The target was a DUF771 domain-containing protein from Enterococcus. Its binding site combined a helical stretch with neighbouring loops, and offered both hydrophobic and charged side chains to the binder, a 115-residue nanobody.

Target sequence: MTQLIESKISIKIPSNLILIEKAKVLELENQSLIGQTWNAKDVTNRLGGKDIRDWKLVFYKHREEVDIKNGGFVKFPTRKGMPWKFHAKMTAHFIDNHWKEFMETKDRF

Starting nanobody: QLQLVESGGGLVQAGGSMRLSCAASRNIDDYLMGWHRQAPGKQRELVAKILVFEPTYADSVKGRFTISRDNTKNTVYLQMNSLKVEDTAVYYCAALFIETLQAYWGQGTQVTVSS

Here is the predicted structure of the unmutated complex.
């Protein structure tokens, strides 16, 4: 038979610290965009399912600014079948700053 | 001002092939290029378009038509195979300037497919 000894203790959490669940820490780390590379699906998901035919026009419009070859954060496809690649953090910032343009641009061609 | 001139249209037998060309008056790197067509009594419809190197086709022409572009010659092509009578239309070259979304249109070339 296992014997159990119990005691009550009180622990103060210092004001510069918090007590949070380990699962919440992992969730917050997963929400960080640091070090992430996005593909076209990630951009579509960030834009609430907006069609790639529409949102890619905005990136092409701003190509001189955003192209990685000009010091930007987007690796444009250069041949058929080549995927898009995006710096996730910079792309999220760009989307936020151009939100209206993304919502209003539609390929009606 | 971008000007577009189509060529290559004419009369062809059903099941035949034809290639349309569209010469642009200036560099087309920053343009979405395309072909539209208008049959008599019908609205103009998209046939094919190409953004950089990614083509999009109307369902009615998938597998039969191929769009391509040669930016060094400022030219866009439409290769049309397995032609059907219902492909008879005036075919228009079109361009969309990516920065402004302003569209430019050619004068059109007649394609007639006889049975």
């Amino acid at each position: 038979m296992t014997q159990l000894i119990e005691s009550k203790i009180s622990i103060k959490i210092p004001s510069n610290l918090i007590l949070i669940e380990k699962a919440k820490v992992l969730e917050l780390e997963n929400q960080s965009l640091i070090g992430q590379t996005w593909n076209a699906k990630d951009v579509t998901n960030r834009l609430g399912g907006k069609d790639i035919r529409d949102w890619k026009l905005v990136f092409y419009k701003h190509r001189e600014e955003v192209d990685i070859k000009n010091g930007g954060f987007v690796k444009f496809p250069t041949r058929k079948g080549m995927p898009w690649k995006f710096h996730a953090k910079m792309t999220a910032h760009f989307i936020d700053n151009h939100w209206k343009e993304f919502m209003e641009t539609k390929d009606r061609f | 001002q971008l000007q577009l001139v189509e060529s290559g249209g004419g009369l062809v037998q059903a099941g035949g092939s034809m290639r349309l060309s569209c010469a642009a008056s200036r560099n087309i790197d920053d343009y979405l290029m395309g072909w539209h067509r208008q049959a008599p009594g019908k609205q103009r419809e998209l046939v094919a378009k190409i953004l950089v190197f990614e083509p999009t086709y109307a369902d009615s022409v998938k597998g039969r038509f191929t769009i391509s572009r040669d930016n060094t010659k400022n030219t866009v092509y439409l290769q049309m195979n397995s032609l059907k009578v219902e492909d008879t239309a005036v075919y228009y070259c079109a361009a969309l300037f990516i920065e402004t979304l302003q569209a430019y249109w050619g004068q059109g070339t007649q394609v007639t497919v006889s049975s």

Residues are numbered sequentially along each chain, not by an antibody scheme. All structures and binding outcomes described here came from computation, and none was measured.

In the starting model, binder residues L32, K49, A94 and L96 gathered around the target's F109, with K49 also forming a salt bridge to target D107. Binder L51, V52, E54, I98 and E99 lay against the helical stretch carrying K56, L57, Y60 and K61, while binder F53 rested on the target loop from P77 to K80. Each trial altered the working design, meaning the best variant so far, and was compared with it.

Trial 1 made the change E99P in CDR3, and this form was predicted to perform better against the target than the start. Glutamate had rested against target K61, whereas proline engaged that lysine through a backbone hydrogen bond. Because proline restricts the backbone, it may have held the loop in a suitable shape for this bond. E99P was kept.

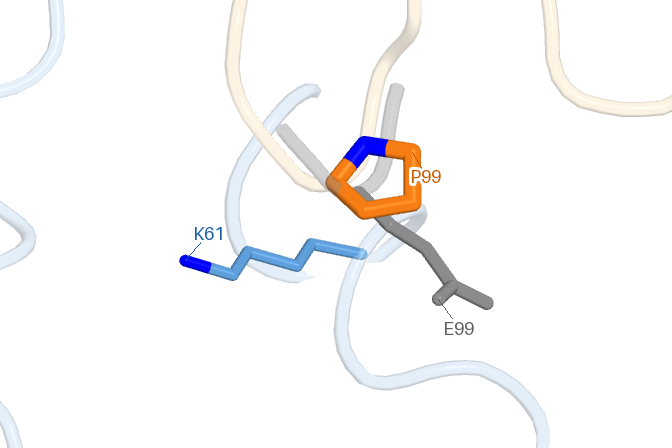
E99P beside target K61, with the old side chain in gray, the new one in orange and the target in blue. Dashes in these pictures mark polar contacts in a single prediction; the description keeps to bonds found in a majority of the models.

Trial 2 placed L32M in CDR1, and predicted affinity increased. Both side chains lay against target F109, so the contacts alone did not explain the gain. The flexible, unbranched methionine may have fitted the ring more comfortably. L32M joined the working design.

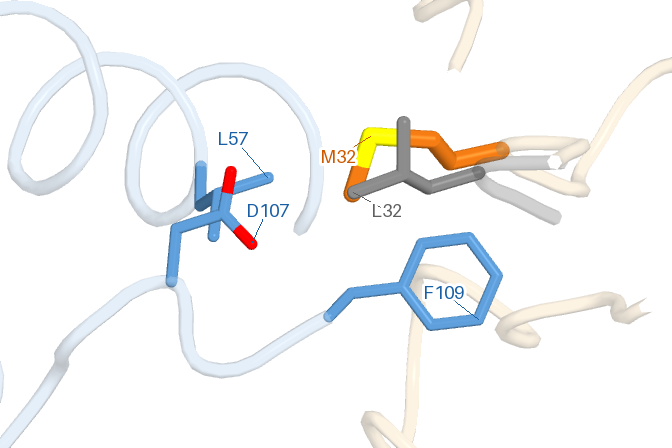
L32M with target L57, D107 and F109.

Trial 3, L96F in CDR3, was expected to leave the binder far less able to bind the target. Phenylalanine met target F109 just as leucine had, but its larger, rigid ring probably crowded a space shared with other binder side chains. Leucine stayed.

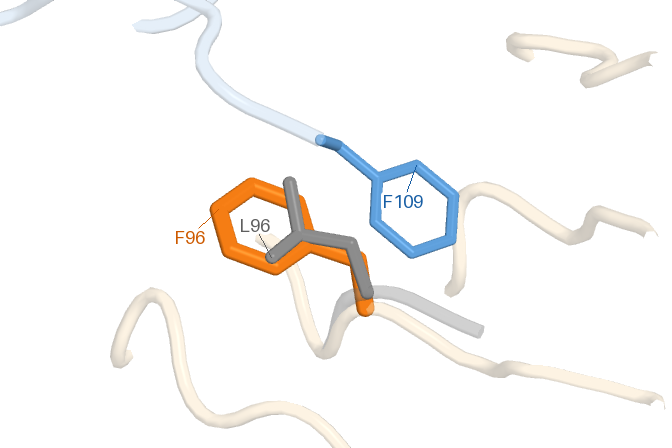
L96F with target F109.

Trial 4 introduced F53W in CDR2, which the prediction marked as a better binder. Tryptophan preserved the packing along target P77, T78, R79 and K80 and added a hydrogen bond to the backbone of P77. Its ring NH, a donor that phenylalanine lacks, plausibly accounted for the gain. The change was carried forward.

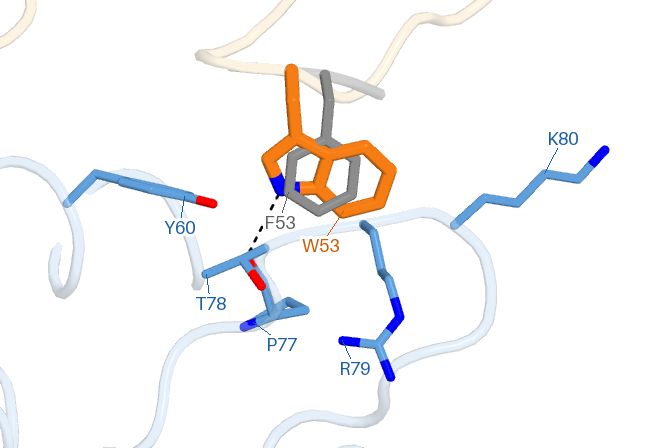
F53W with target Y60 and P77 to K80.

Trial 5 combined K49M in CDR2 with A94W in CDR3, and under these changes modelled binding was far worse. Although close to the like charge of target R53, binder K49 had paired with target D107, lain against F109 and hydrogen-bonded to its backbone. Binder A94 had also contacted F109. The variant could not be placed reliably on the target, so its contacts were unknown. Lost polar bonds, excess bulk or both could have been responsible, and neither change was kept.

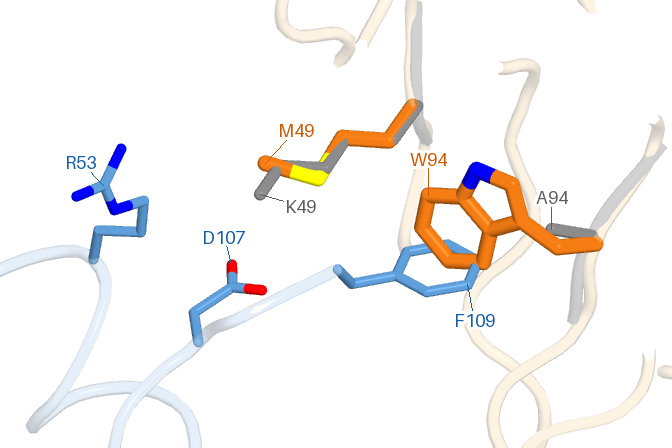
K49M and A94W laid onto the earlier design's pose, with target R53, D107 and F109.

In trial 6, predicted affinity after G34A in CDR1 stood below that of the working design. Glycine had only grazed target F109. Alanine pressed against it, while binder K49 lost its own packing there, suggesting that even an added methyl group could displace a useful neighbour. Glycine was retained.

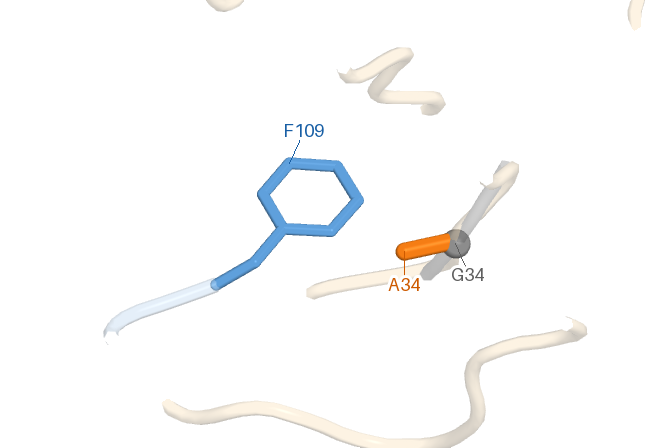
G34A with target F109.

Trial 7 paired M33F in CDR1 with L51W in CDR2, a form predicted to perform far worse than the working design. Binder M33 had scarcely reached target F109, whereas L51 had sat against target K56, L57 and Y60. No dependable arrangement of the new complex emerged. Tryptophan may have been too large for the helical surface, although its effect could not be separated from that of M33F. Both were discarded.

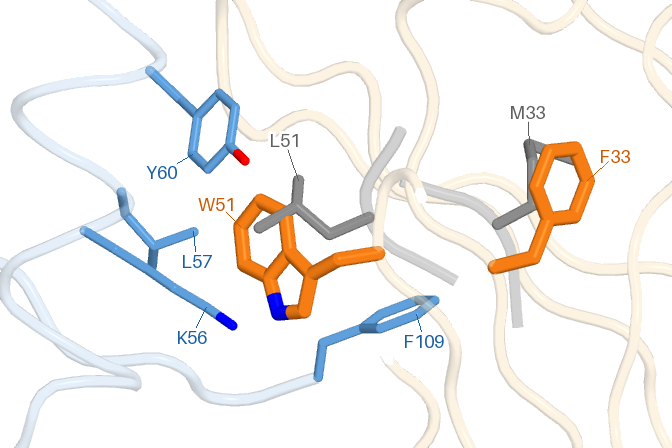
L51W and M33F with target K56, L57, Y60 and F109.

Trial 8 made the single change L51M, and computed affinity decreased sharply. Methionine kept leucine's contact with target Y60 but gave up K56 and L57, and the binder's framework residue H36 lost its packing against target F109. The branched shape of leucine therefore seemed to matter beyond its hydrophobicity, and L51 remained.

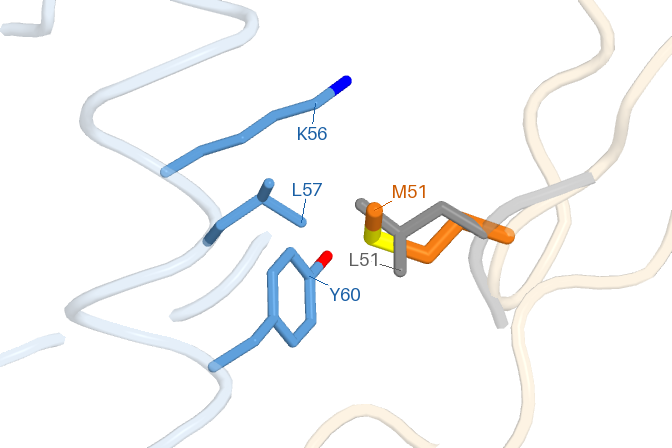
L51M with target K56, L57 and Y60.

Trial 9, A95I in CDR3, was predicted to leave the nanobody less able to bind. Either residue made only glancing contact with target F109. Elsewhere, binder I98 gained packing against target K61 and binder A103 against F109, so the contacts did not account for the decline. The change was dropped.

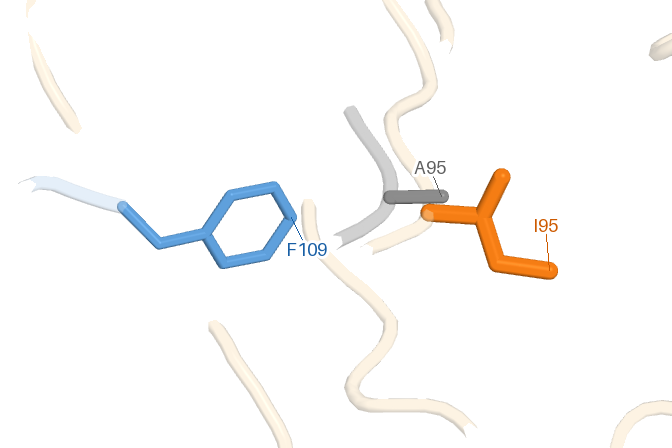
A95I with target F109.

Trial 10 introduced W53D, which was modelled as a much poorer binder. Tryptophan had covered the target loop and hydrogen-bonded to P77, but aspartate lay against R79 alone. Binder L51 also lost contact with target L57. A negative charge might seem suited to a loop bearing arginine and lysine, yet it apparently could not replace the lost packing. W53 stayed in the working design.

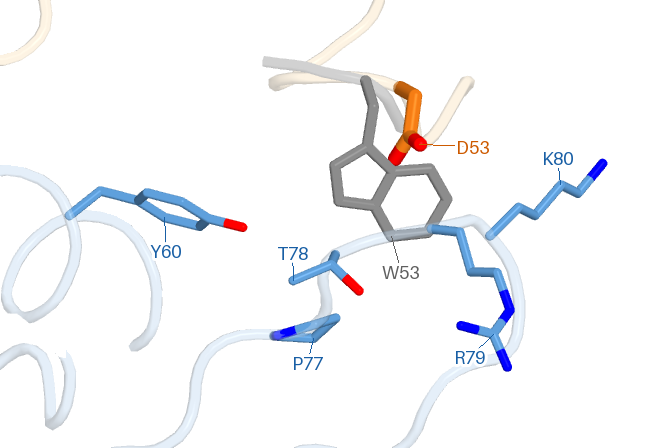
W53D with target Y60 and P77 to K80.

Trial 11 combined M32F with A95V, under which predicted binding was far worse. Methionine had contacted target F109, and phenylalanine extended to target L57 and Y60 as well, while binder L51 lost its hold on both. Position 95 remained at the margin of F109. The new ring may have pushed L51 aside, though A95V could also have contributed. Neither was adopted.

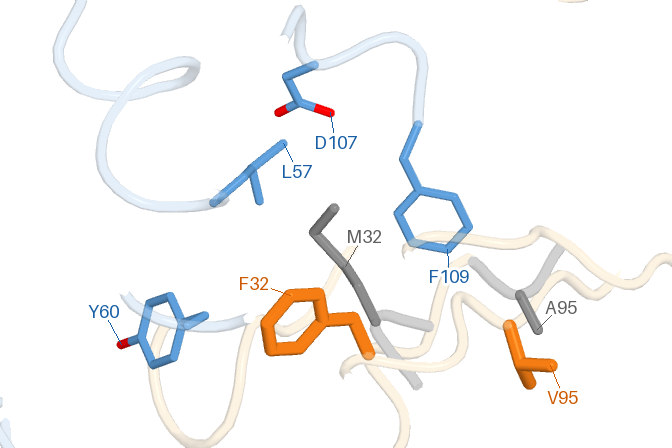
M32F and A95V with target L57, Y60, D107 and F109.

In trial 12, computed affinity after V52G and W53V stood above that of the working design. Glycine gave up most of the contact that V52 had made with target Y60. Valine at 53 held target P77, T78 and R79, without tryptophan's hydrogen bond or its reach to K80, and binder L51 lost contact with target K56. However, binder E54 now lay against target P77 and W84 and hydrogen-bonded to W84. The smaller residues may together have let CDR2 settle into a closer fit, and both were carried forward.

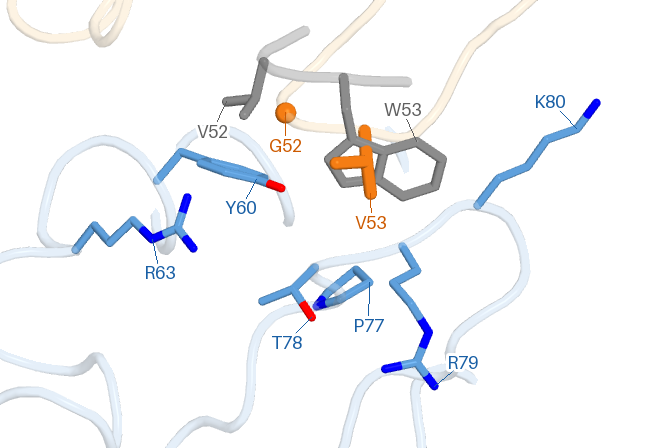
V52G and W53V with target Y60, R63 and P77 to K80.

Trial 13 made M33A and V53S, and this form was expected to perform far worse against the target. Position 33 hardly met target F109 before or after. Serine hydrogen-bonded to the backbone of target T78 and lay against T78 and R79, but lost valine's contact with P77. Binder L51 regained target K56, and binder E54 added a hydrogen bond to target Y60. Reduced nonpolar packing on the loop, or a cavity left within the nanobody by M33A, may have outweighed these additions. The pair was set aside.

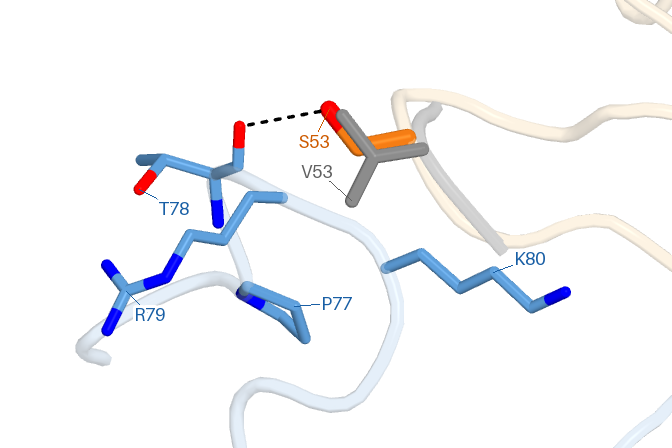
V53S with target P77, T78, R79 and K80.

Trial 14 placed G52P in CDR2 and F97Y in CDR3, and predicted affinity decreased. Proline restored packing against target Y60, while binder L51 exchanged target L57 for K56. Neither aromatic residue at 97 made lasting contact with the target. Proline may have restricted a backbone shape that glycine allowed, but the paired changes left this uncertain. Neither was kept.

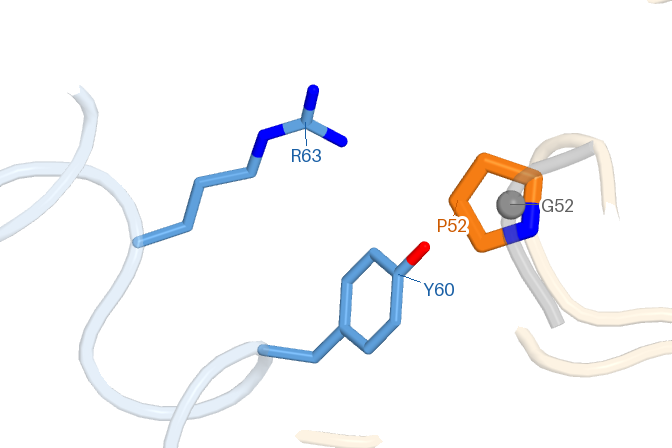
G52P with target Y60 and R63.

Trial 15, L51I with A95K, was predicted to leave the binder far less able to bind. Isoleucine retained target Y60 but lost L57, and lysine lacked even alanine's faint contact with target F109. The binder shifted, gaining a salt bridge from its D30 to target R63, packing from its L46 to F109 and a hydrogen bond from its K49 to the backbone of target R108. Meanwhile, binder M32 and H36 came away from F109, and K49 lost its hydrogen bond to that residue. The new contacts apparently compensated poorly for the old, and both changes were rejected.

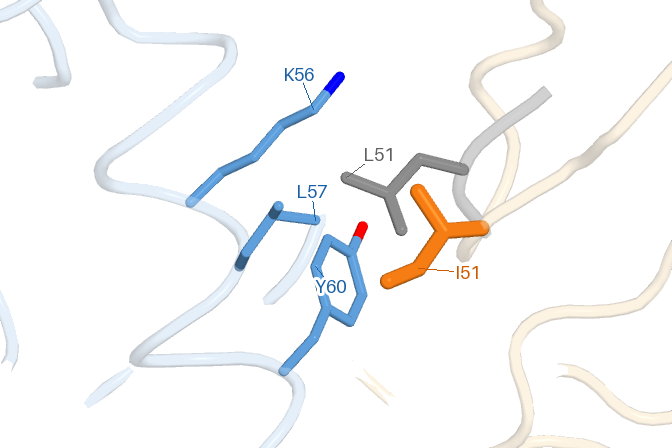
L51I with target K56, L57 and Y60.

Trial 16 introduced E54H in CDR2, which the prediction marked as a much weaker binder. Glutamate had formed a salt bridge with target K56, hydrogen-bonded to W84 and lain against P77 and W84. Histidine kept only P77, although binder L51 regained target K56. The loss of the carboxylate's interactions was the likely cause, and E54 stayed.

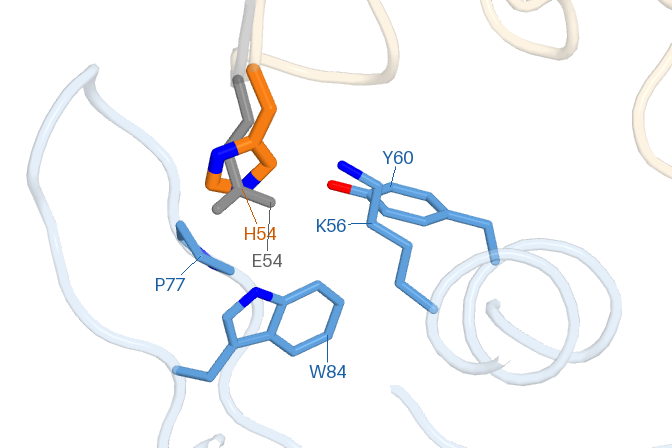
E54H with target K56, Y60, P77 and W84.

Trial 17 made E54A, under which modelled binding was worse. Alanine only brushed target K56 and lost glutamate's other contacts. Binder L51 traded target L57 for K56, and binder V53 gained target K80. The milder penalty than with histidine suggested that, once the carboxylate was gone, a small residue was easier to accommodate than a ring. Glutamate was again retained.

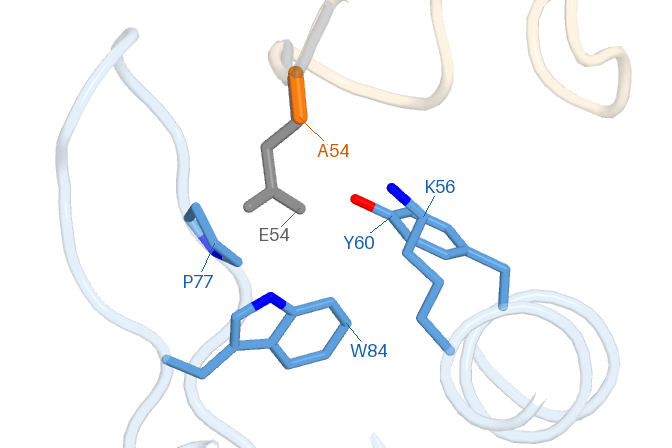
E54A with target K56, Y60, P77 and W84.

The best design overall was that of trial 12, which differed from the start by L32M, V52G, F53V and E99P. It was predicted to bind far better than the start, and its interface was modelled with confidence.

Final nanobody: QLQLVESGGGLVQAGGSMRLSCAASRNIDDYMMGWHRQAPGKQRELVAKILGVEPTYADSVKGRFTISRDNTKNTVYLQMNSLKVEDTAVYYCAALFIPTLQAYWGQGTQVTVSS

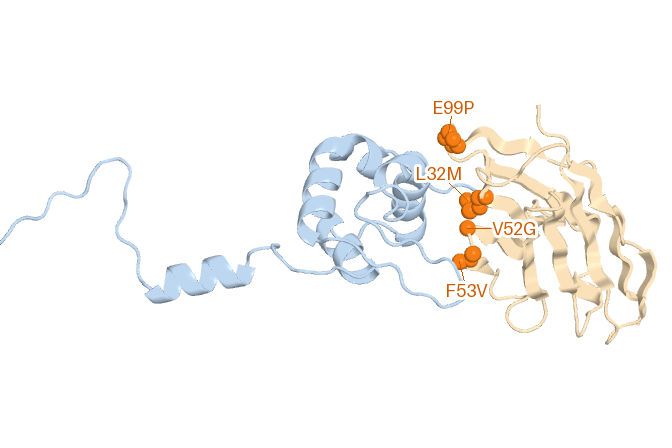
The final complex, with the target in pale blue, the binder in pale orange and the side chains that differ from the start as orange spheres.

Taken together, the predictions favored a binder that enclosed target F109 without crowding it, using M32, H36, A94 and L96, with K49 bonding to the F109 backbone and to target D107. Along the target's helical stretch, they favored leucine at binder position 51 against L57 and Y60, a hydrophobic I98 against Y60 and K61, and proline at 99 with its backbone bonded to K61. At the target's P77 loop they favored nonpolar packing from binder position 53, best supplied by valine together with glycine at 52, followed by glutamate at 54 to engage target K56 and W84. The changes to avoid, some seen only in pairs, were added bulk at binder positions 34 and 94 to 96, phenylalanine at 32, small polar residues at 53, and replacement of K49, L51 or E54.